Researcher: A tryptophan on a helix of the target sits amid the hydrophobic side of this site. The target is an OmpR/PhoB-type domain-containing protein from Terriglobus albidus: MRSVYIFGDYIFETSPDTLSRGVQIIPAPSKQLSLLRVLLQGEGNAVKKETLLREAWPGSDDVEDHTLVQTIYLLRLTLGKMPDGREYVETVPRYGYRIAASISQQGLASPESNPWKRPSRGSGFVHSLGQIWRRFSSSSRAAL

The starting design is a three-helix minibinder of 68 residues: SMSEEEFTAMFFIYLKGKVANGEDADEVLQRLIKEAEEQGDKELAAMLKKLLRKYRRMKAEREEKENQ

The predicted pose of the binder on its target:
């Protein structure tokens, strides 16, 4: 099962964990990516330090708090700052961490398959893109 | 908007696949814009032009970081 998370200019795909910005794959050590995935699965809610340690380092009872702190620091360097100058990863004092940006998710829960994966040649693809765009923009305009 | 962000993300996932196959993202975008204009789809063409500007901004930002 794969999921797609969207936050700021970043796209995070699971299975395997991949971080990208535009067309660029952002290289990061696997522990940073695992930590980011757990934070994104929190959907903007604070995630406890104990949860982060358990989920990003599964089966490792000897992972210390300073390892988490260091990995958060490095993840912040990887992501840079948001346009407003805040960190993407926010510390929640004496509790844990959260993603401060708005998170959108495209999951496999949708019954529609990913139409962007279909092979396509010429004007048929552009026509399909137009129909997809109108569905997304129509849905956005229908809100309120 | 959230819907525009979703379209943008899915489009960049598509575009990333094209780049992985050796295609140039700027050229792919320009070709798609031309095709949308030829089909008279002004709304799609406008959105694709927005994505081209976004791509170029991110590329310029990446190149500036690489020079530091």
């Amino acid at each position: 099962m794969r999921s797609v998370y969207i936050f700021g200019d970043y796209i995070f795909e699971t299975s395997p964990d991949t971080l990208s910005r535009g067309v660029q794959i952002i290289p990061a050590p696997s522990k940073q990516l695992s930590l980011l995935r757990v934070l994104l699965q929190g959907e903007g809610n604070a995630v406890k330090k104990e949860t982060l340690l358990r989920e990003a380092w599964p089966g490792s009872d000897d992972v210390e708090d300073h390892t988490l702190v260091q990995t958060i620091y490095l993840l912040r360097l990887t992501l840079g700052k948001m346009p407003d100058g805040r960190e993407y990863v926010e510390t929640v004092p004496r509790y844990g961490y959260r993603i401060a940006a708005s998170i959108s998710q495209q999951g496999l829960a949708s019954p529609e398959s990913n139409p962007w994966k279909r092979p396509s040649r010429g004007s048929g693809f552009v026509h399909s893109l137009g129909q997809i765009w109108r569905r997304f923009s129509s849905s956005s305009r229908a809100a309120l | 908007s959230m819907s525009e962000e979703e379209f943008t993300a899915m489009f960049f996932i598509y575009l990333k696949g094209k780049v992985a196959n050796g295609e140039d993202a700027d050229e792919v975008l320009q070709r798609l814009i031309k095709e949308a204009e030829e089909q008279g789809d002004k709304e799609l063409a406008a959105m694709l032009k927005k994505l081209l500007r976004k791509y170029r901004r991110m590329k310029a930002e990446r190149e500036e970081k690489e020079n530091q």

Modeller: That tryptophan is the target's W116, and binder helix 1 lies against it. Every structure and binding change here is computed, with nothing measured.

Researcher: The opening round is F12T/Y14W, in helix 1. F12 rests on target G22, and Y14 on target W116 and F125. Is the pair deleterious to binding?

Modeller: Yes, it is predicted to be deleterious. T12 touches target I11, G22 and V23, while W14 keeps the aromatic partners and adds S120. Threonine may suit a helix poorly, or tryptophan may be too bulky; the two can't be separated.

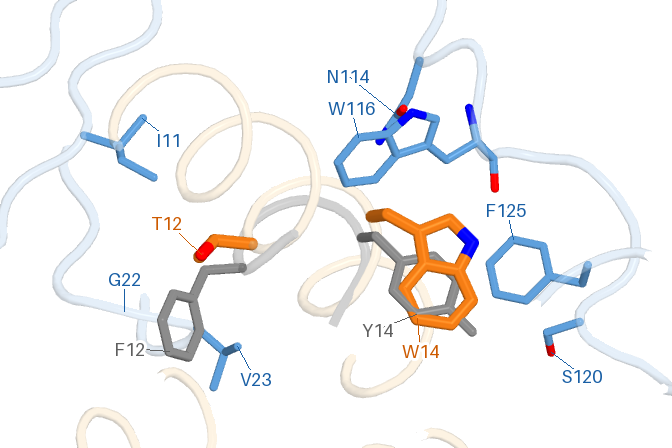
F12T/Y14W near target G22, W116 and F125, with old side chains gray, new ones orange and target residues blue. In every panel, a dashed line is a polar contact in that particular model; a bond that most other predictions lack is treated as absent in the text.

Researcher: Near the start of helix 1, S3 touches target F136 and hydrogen-bonds to its backbone. Would S3A bind less well than the starting design?

Modeller: No, about as well in the prediction. Alanine still touches F136, so the lost hydrogen bond seems dispensable. S3 stays.

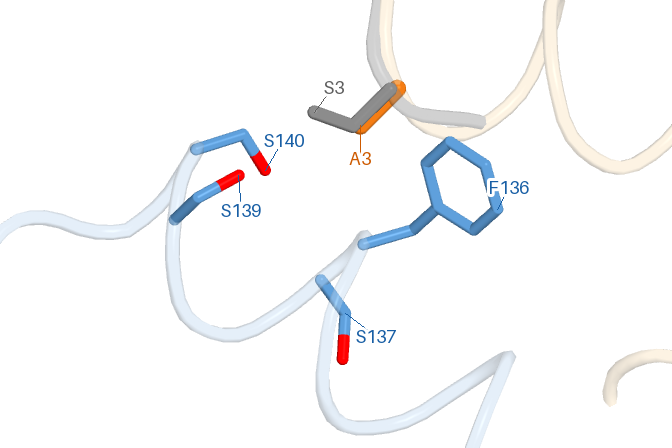
S3A beside target F136 and S140.

Researcher: L15, in helix 1, lies against target V23. Is binding better after L15Q, or not?

Modeller: Not. It's predicted to be far worse, and the binder has no reliable placement. A polar amide probably makes a poor partner for valine, and it may also disturb the binder's own packing.

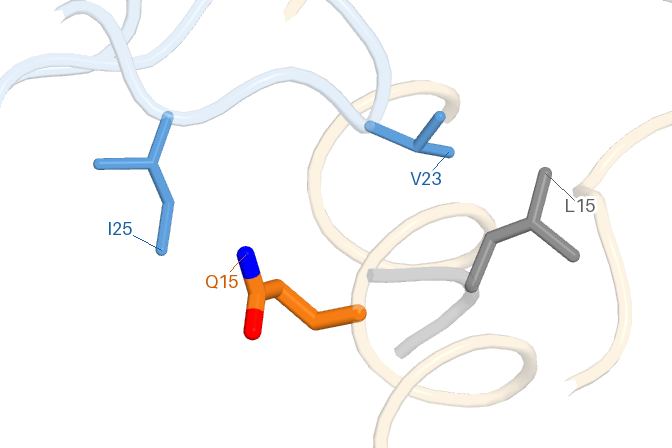
L15Q near target V23 and I25, with the variant laid onto the earlier design's pose.

Researcher: S3E puts an acid in place of the serine bonded to target F136. Which binds more strongly, this or the best design so far?

Modeller: Neither; they look equivalent in the model. Glutamate, like alanine, keeps the F136 contact without the hydrogen bond, suggesting a tolerant position. It isn't adopted.

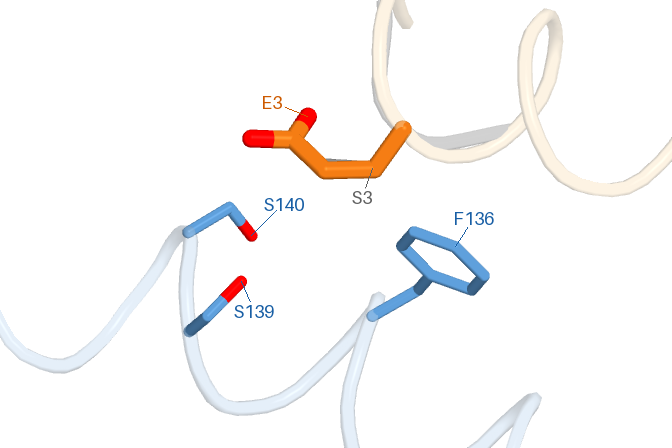
S3E beside target F136, S139 and S140.

Researcher: E61, in helix 3, forms a salt bridge with target R21. How would E61S change the interaction?

Modeller: It is expected to weaken it. S61 has no lasting contact with the target, probably because serine lacks both the reach and the charge to pair with arginine.

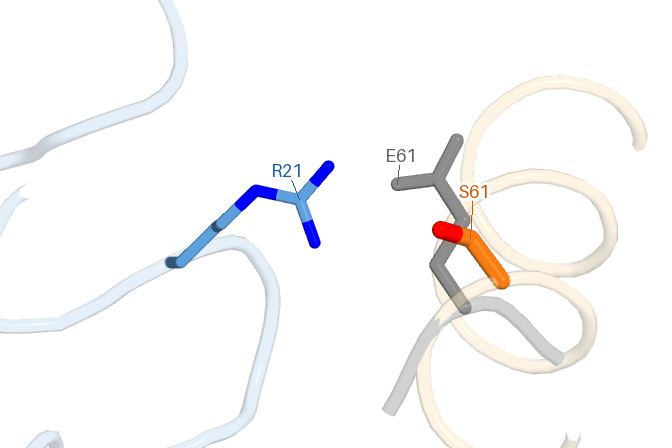
E61S beside target R21.

Researcher: I13, in helix 1, covers the target's strand residues V4, I11 and E13. R62, in helix 3, touches target Q24. Gain, loss or no change from I13K/R62A?

Modeller: A predicted loss. K13 makes a salt bridge with E13 but leaves V4 and I11, and A62 only grazes Q24. The ion pair may not repay the lost hydrophobic packing, though either mutation could be responsible.

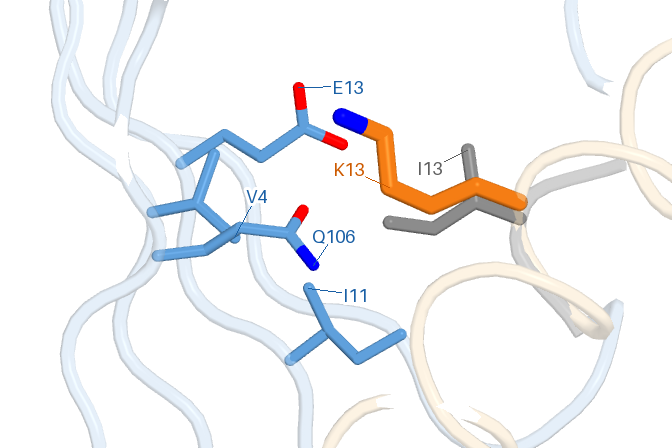
I13K beside target V4, I11 and E13.

Researcher: E5, in helix 1, only brushes target I6 and S104, while R62 meets target Q24. Is E5L/R62M deleterious?

Modeller: No, it is computed to be neutral and isn't kept. L5 settles against target I6, M62 retains Q24, and binder Q39 comes to rest on target S123. Position 62 apparently needn't be charged, at least alongside L5.

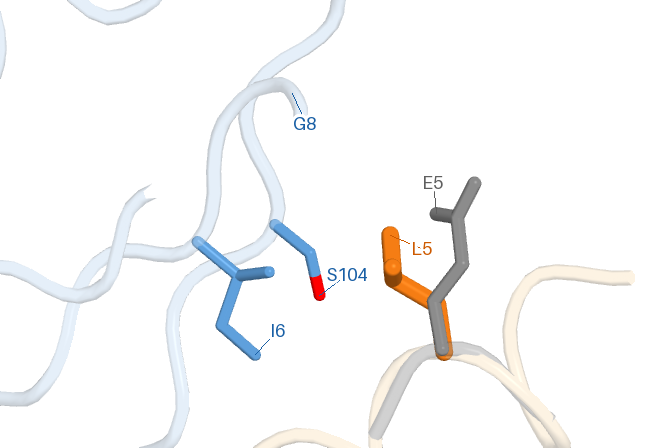
E5L beside target I6 and S104.

Researcher: F12 lies on target G22, and E43, in helix 3, skims target W133 and R134. Would F12L/E43D bind less well?

Modeller: Yes, far less well by prediction. L12 touches target I11 and G22, D43 skims only W133, and binder K54 loses its salt bridge to target D9. Both variants replacing F12 do worse, so a flat ring may suit the surface over glycine, but each carries another mutation.

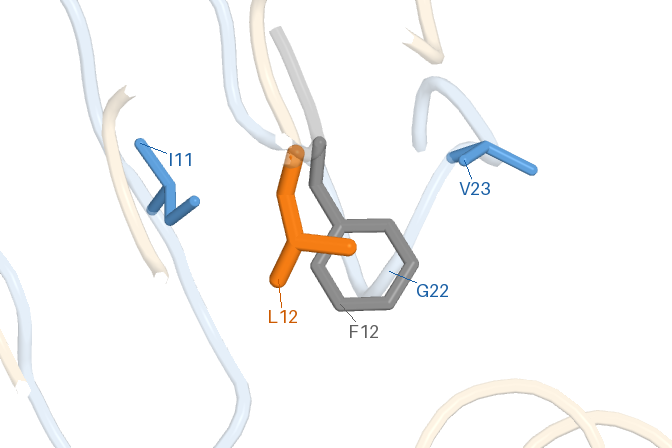
F12L beside target I11, G22 and V23.

Researcher: K16, in helix 1, pairs with target E13, hydrogen-bonds to S20 and touches V23. E61 pairs with target R21. Is binding better after K16M/E61N?

Modeller: It's predicted to be far worse, with no trustworthy pose. Neither replacement can make a salt bridge, which plausibly removes anchors from separate helices. The share due to K16M is unknown.

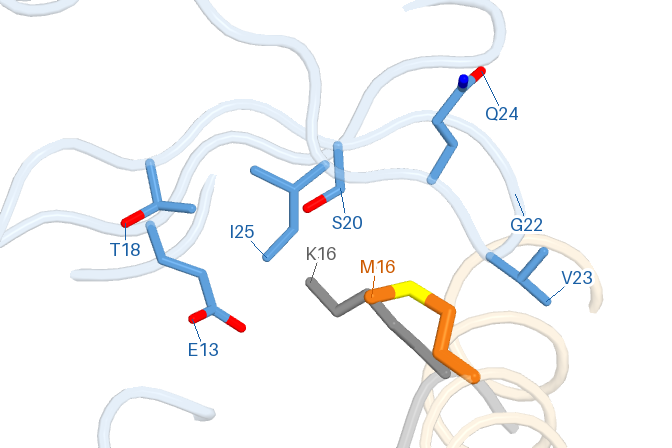
K16M near target E13, S20 and V23.

Researcher: M58, in helix 3, nestles against target D9, R21 and G22. How does M58R rank against the best design so far?

Modeller: The best design so far is predicted to bind much more strongly. R58 gains a salt bridge to D9 but leaves R21 and G22. Farther off, binder S3 loses target F136, binder M2 picks it up, and binder E6 loses target Q106. Neutral methionine probably fits beside R21 in a way that another positive charge cannot.

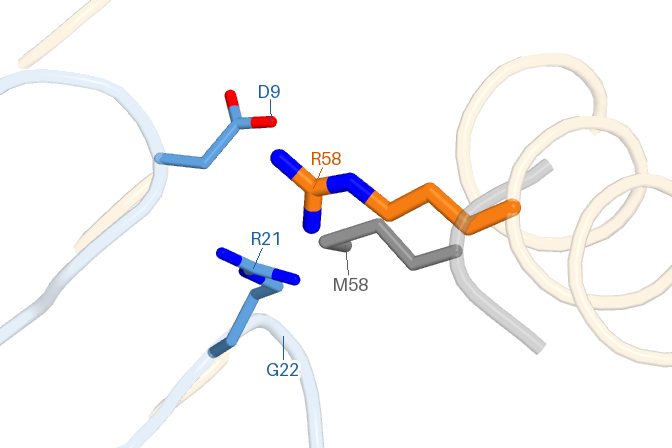
M58R beside target D9, R21 and G22.

Researcher: M2, at the tip of helix 1, hardly reaches target S104. How would M2Y change the interaction?

Modeller: It likely wouldn't, according to the model. Tyrosine merely grazes target Q106 and F136, apparently burying too little to matter. M2 stays.

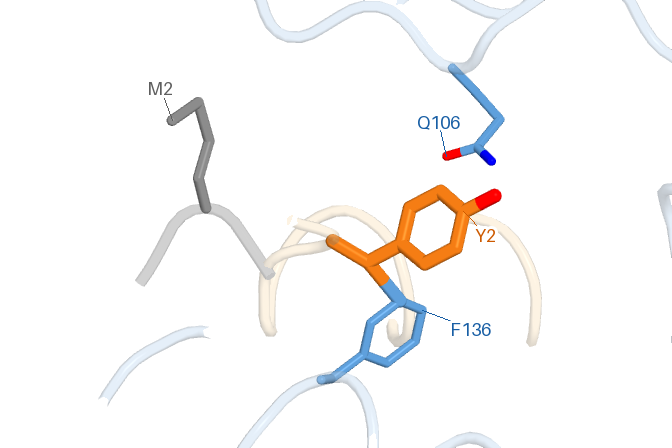
M2Y near target Q106 and F136, with the old binder laid onto the new pose.

Researcher: A9, in helix 1, sits against target I6 and I11. Gain, loss or no change from A9G?

Modeller: No predicted change. Glycine keeps only faint contact with those isoleucines, so the methyl group seems to contribute little. Alanine is retained.

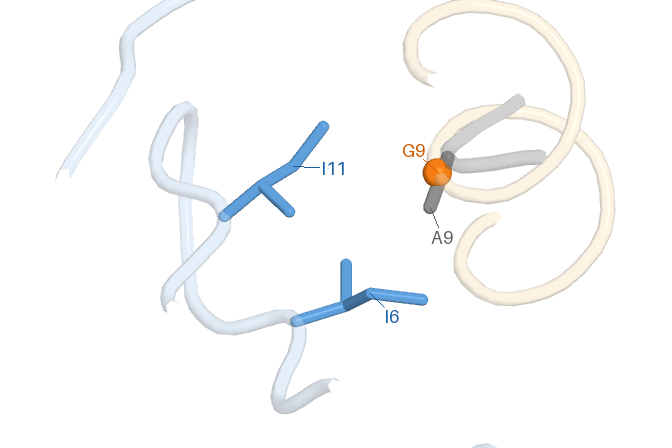
A9G beside target I6 and I11.

Researcher: In helix 1, F11 leans on target W116 and V19 on target V23. Is F11A/V19A deleterious?

Modeller: No, it's neutral in the prediction, and isn't carried forward. A11 still touches W116, while A19 loses steady contact. Binder F7 leaves target I132 and F136, and binder L15 leaves V23. Meanwhile binder E5, M10 and L32 gain target I6, N114 and W116, respectively, so repacking may compensate.

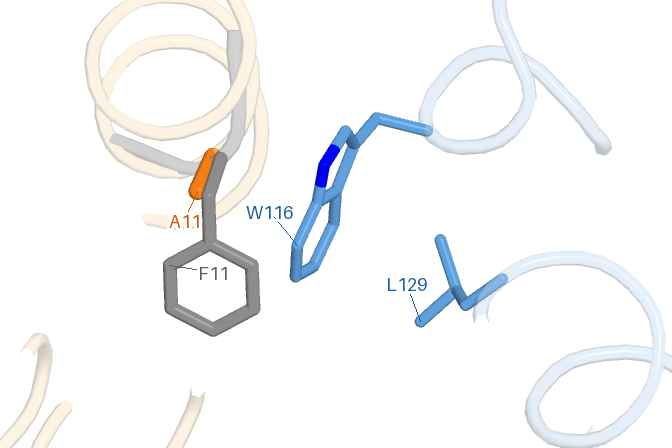
F11A beside target W116 and L129.

Researcher: K16 engages target E13, S20 and V23, and L32, in helix 2, touches target F125. Would K16R/L32Y bind less well?

Modeller: No, it is predicted to bind better, and becomes the best design so far. R16 keeps lysine's interactions and also reaches target I25, while Y32 spans F125 and V126. Binder Q39 shifts from target V126 to H127, and binder K54 loses its bridge to D9. Larger side chains may cover more surface while preserving the charge at 16, but neither mutation can be credited alone.

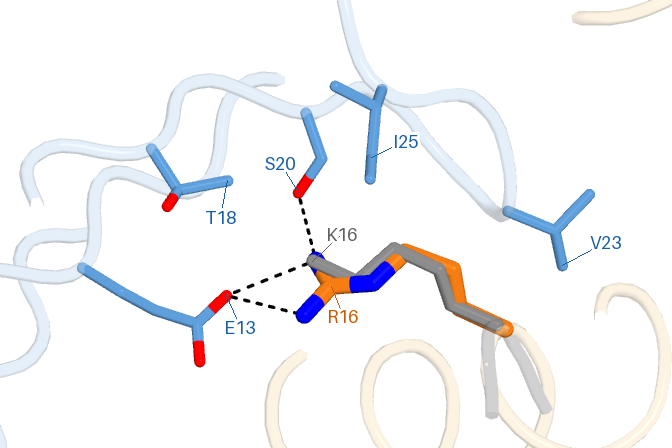
K16R beside target E13, S20, V23 and I25.

Researcher: On that design, E6 in helix 1 lies against target Q106 and F136. Is binding better after E6I, or not?

Modeller: Better, yes, in the prediction, so E6I is kept too. Isoleucine has the same partners, and a hydrocarbon probably suits the F136 ring better than a carboxylate does. Elsewhere, binder A25 meets target V23, binder K54 regains its bridge to D9, and binder M10 leaves Q106.

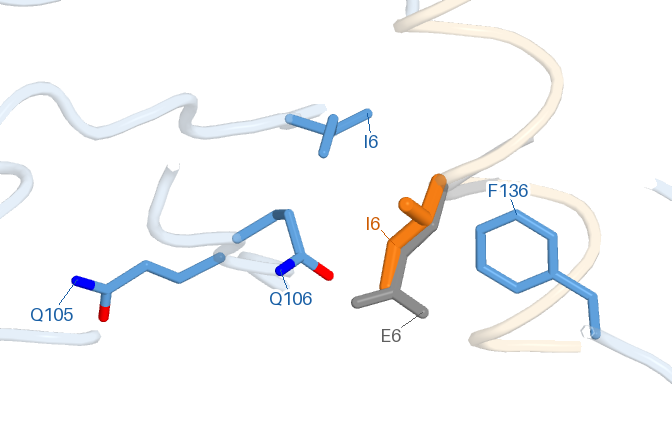
E6I beside target Q106 and F136.

Researcher: I13 covers target V4, I11 and E13. E61 pairs with target R21, though it is also near the like-charged D9. Which is stronger, I13R/E61S or the best design so far?

Modeller: The best design so far, by a large predicted margin. R13 pairs with E13 but gives up V4 and I11 and approaches the target's positive R2 and K117. S61 scarcely reaches R21, and binder R57 loses its bridge to D9. E61S is unfavorable alone on the starting design; repulsion and lost packing at 13 may add to that.

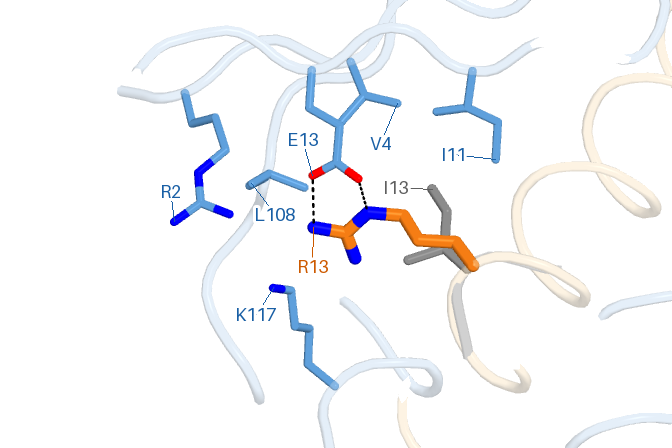
I13R beside target R2, V4, I11, E13 and K117.

Researcher: Which design is best overall?

Modeller: The one carrying E6I/K16R/L32Y, predicted to bind far better than the start, with a confidently modelled interface: SMSEEIFTAMFFIYLRGKVANGEDADEVLQRYIKEAEEQGDKELAAMLKKLLRKYRRMKAEREEKENQ

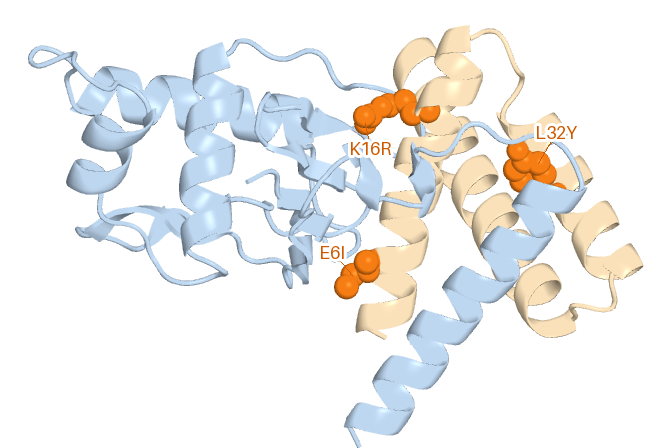
The final complex, with the target pale blue, the binder pale orange and side chains that differ from the start as orange spheres.

Researcher: What does this target want from a binder?

Modeller: The predictions favor a largely hydrophobic helix 1. Single mutations support isoleucine at binder position 6, against target F136, and leucine at 15, against V23. Paired mutations suggest keeping F12 over target G22, I13 over V4 and I11, and Y14 by W116. They also favor R16, pairing with target E13, together with Y32 on F125 and V126. Binder F7 contacts the target's aromatic patch extensively but is untested.

On helix 3, the predictions favor methionine at 58 and an acid at 61 for target R21. Binder positions 2, 3 and 9 tolerate the changes tried. Avoid a polar residue at 15, stripping the charges from 16 and 61, and trading hydrophobic packing at 13 or 58 for a positive charge, even when it makes a new salt bridge.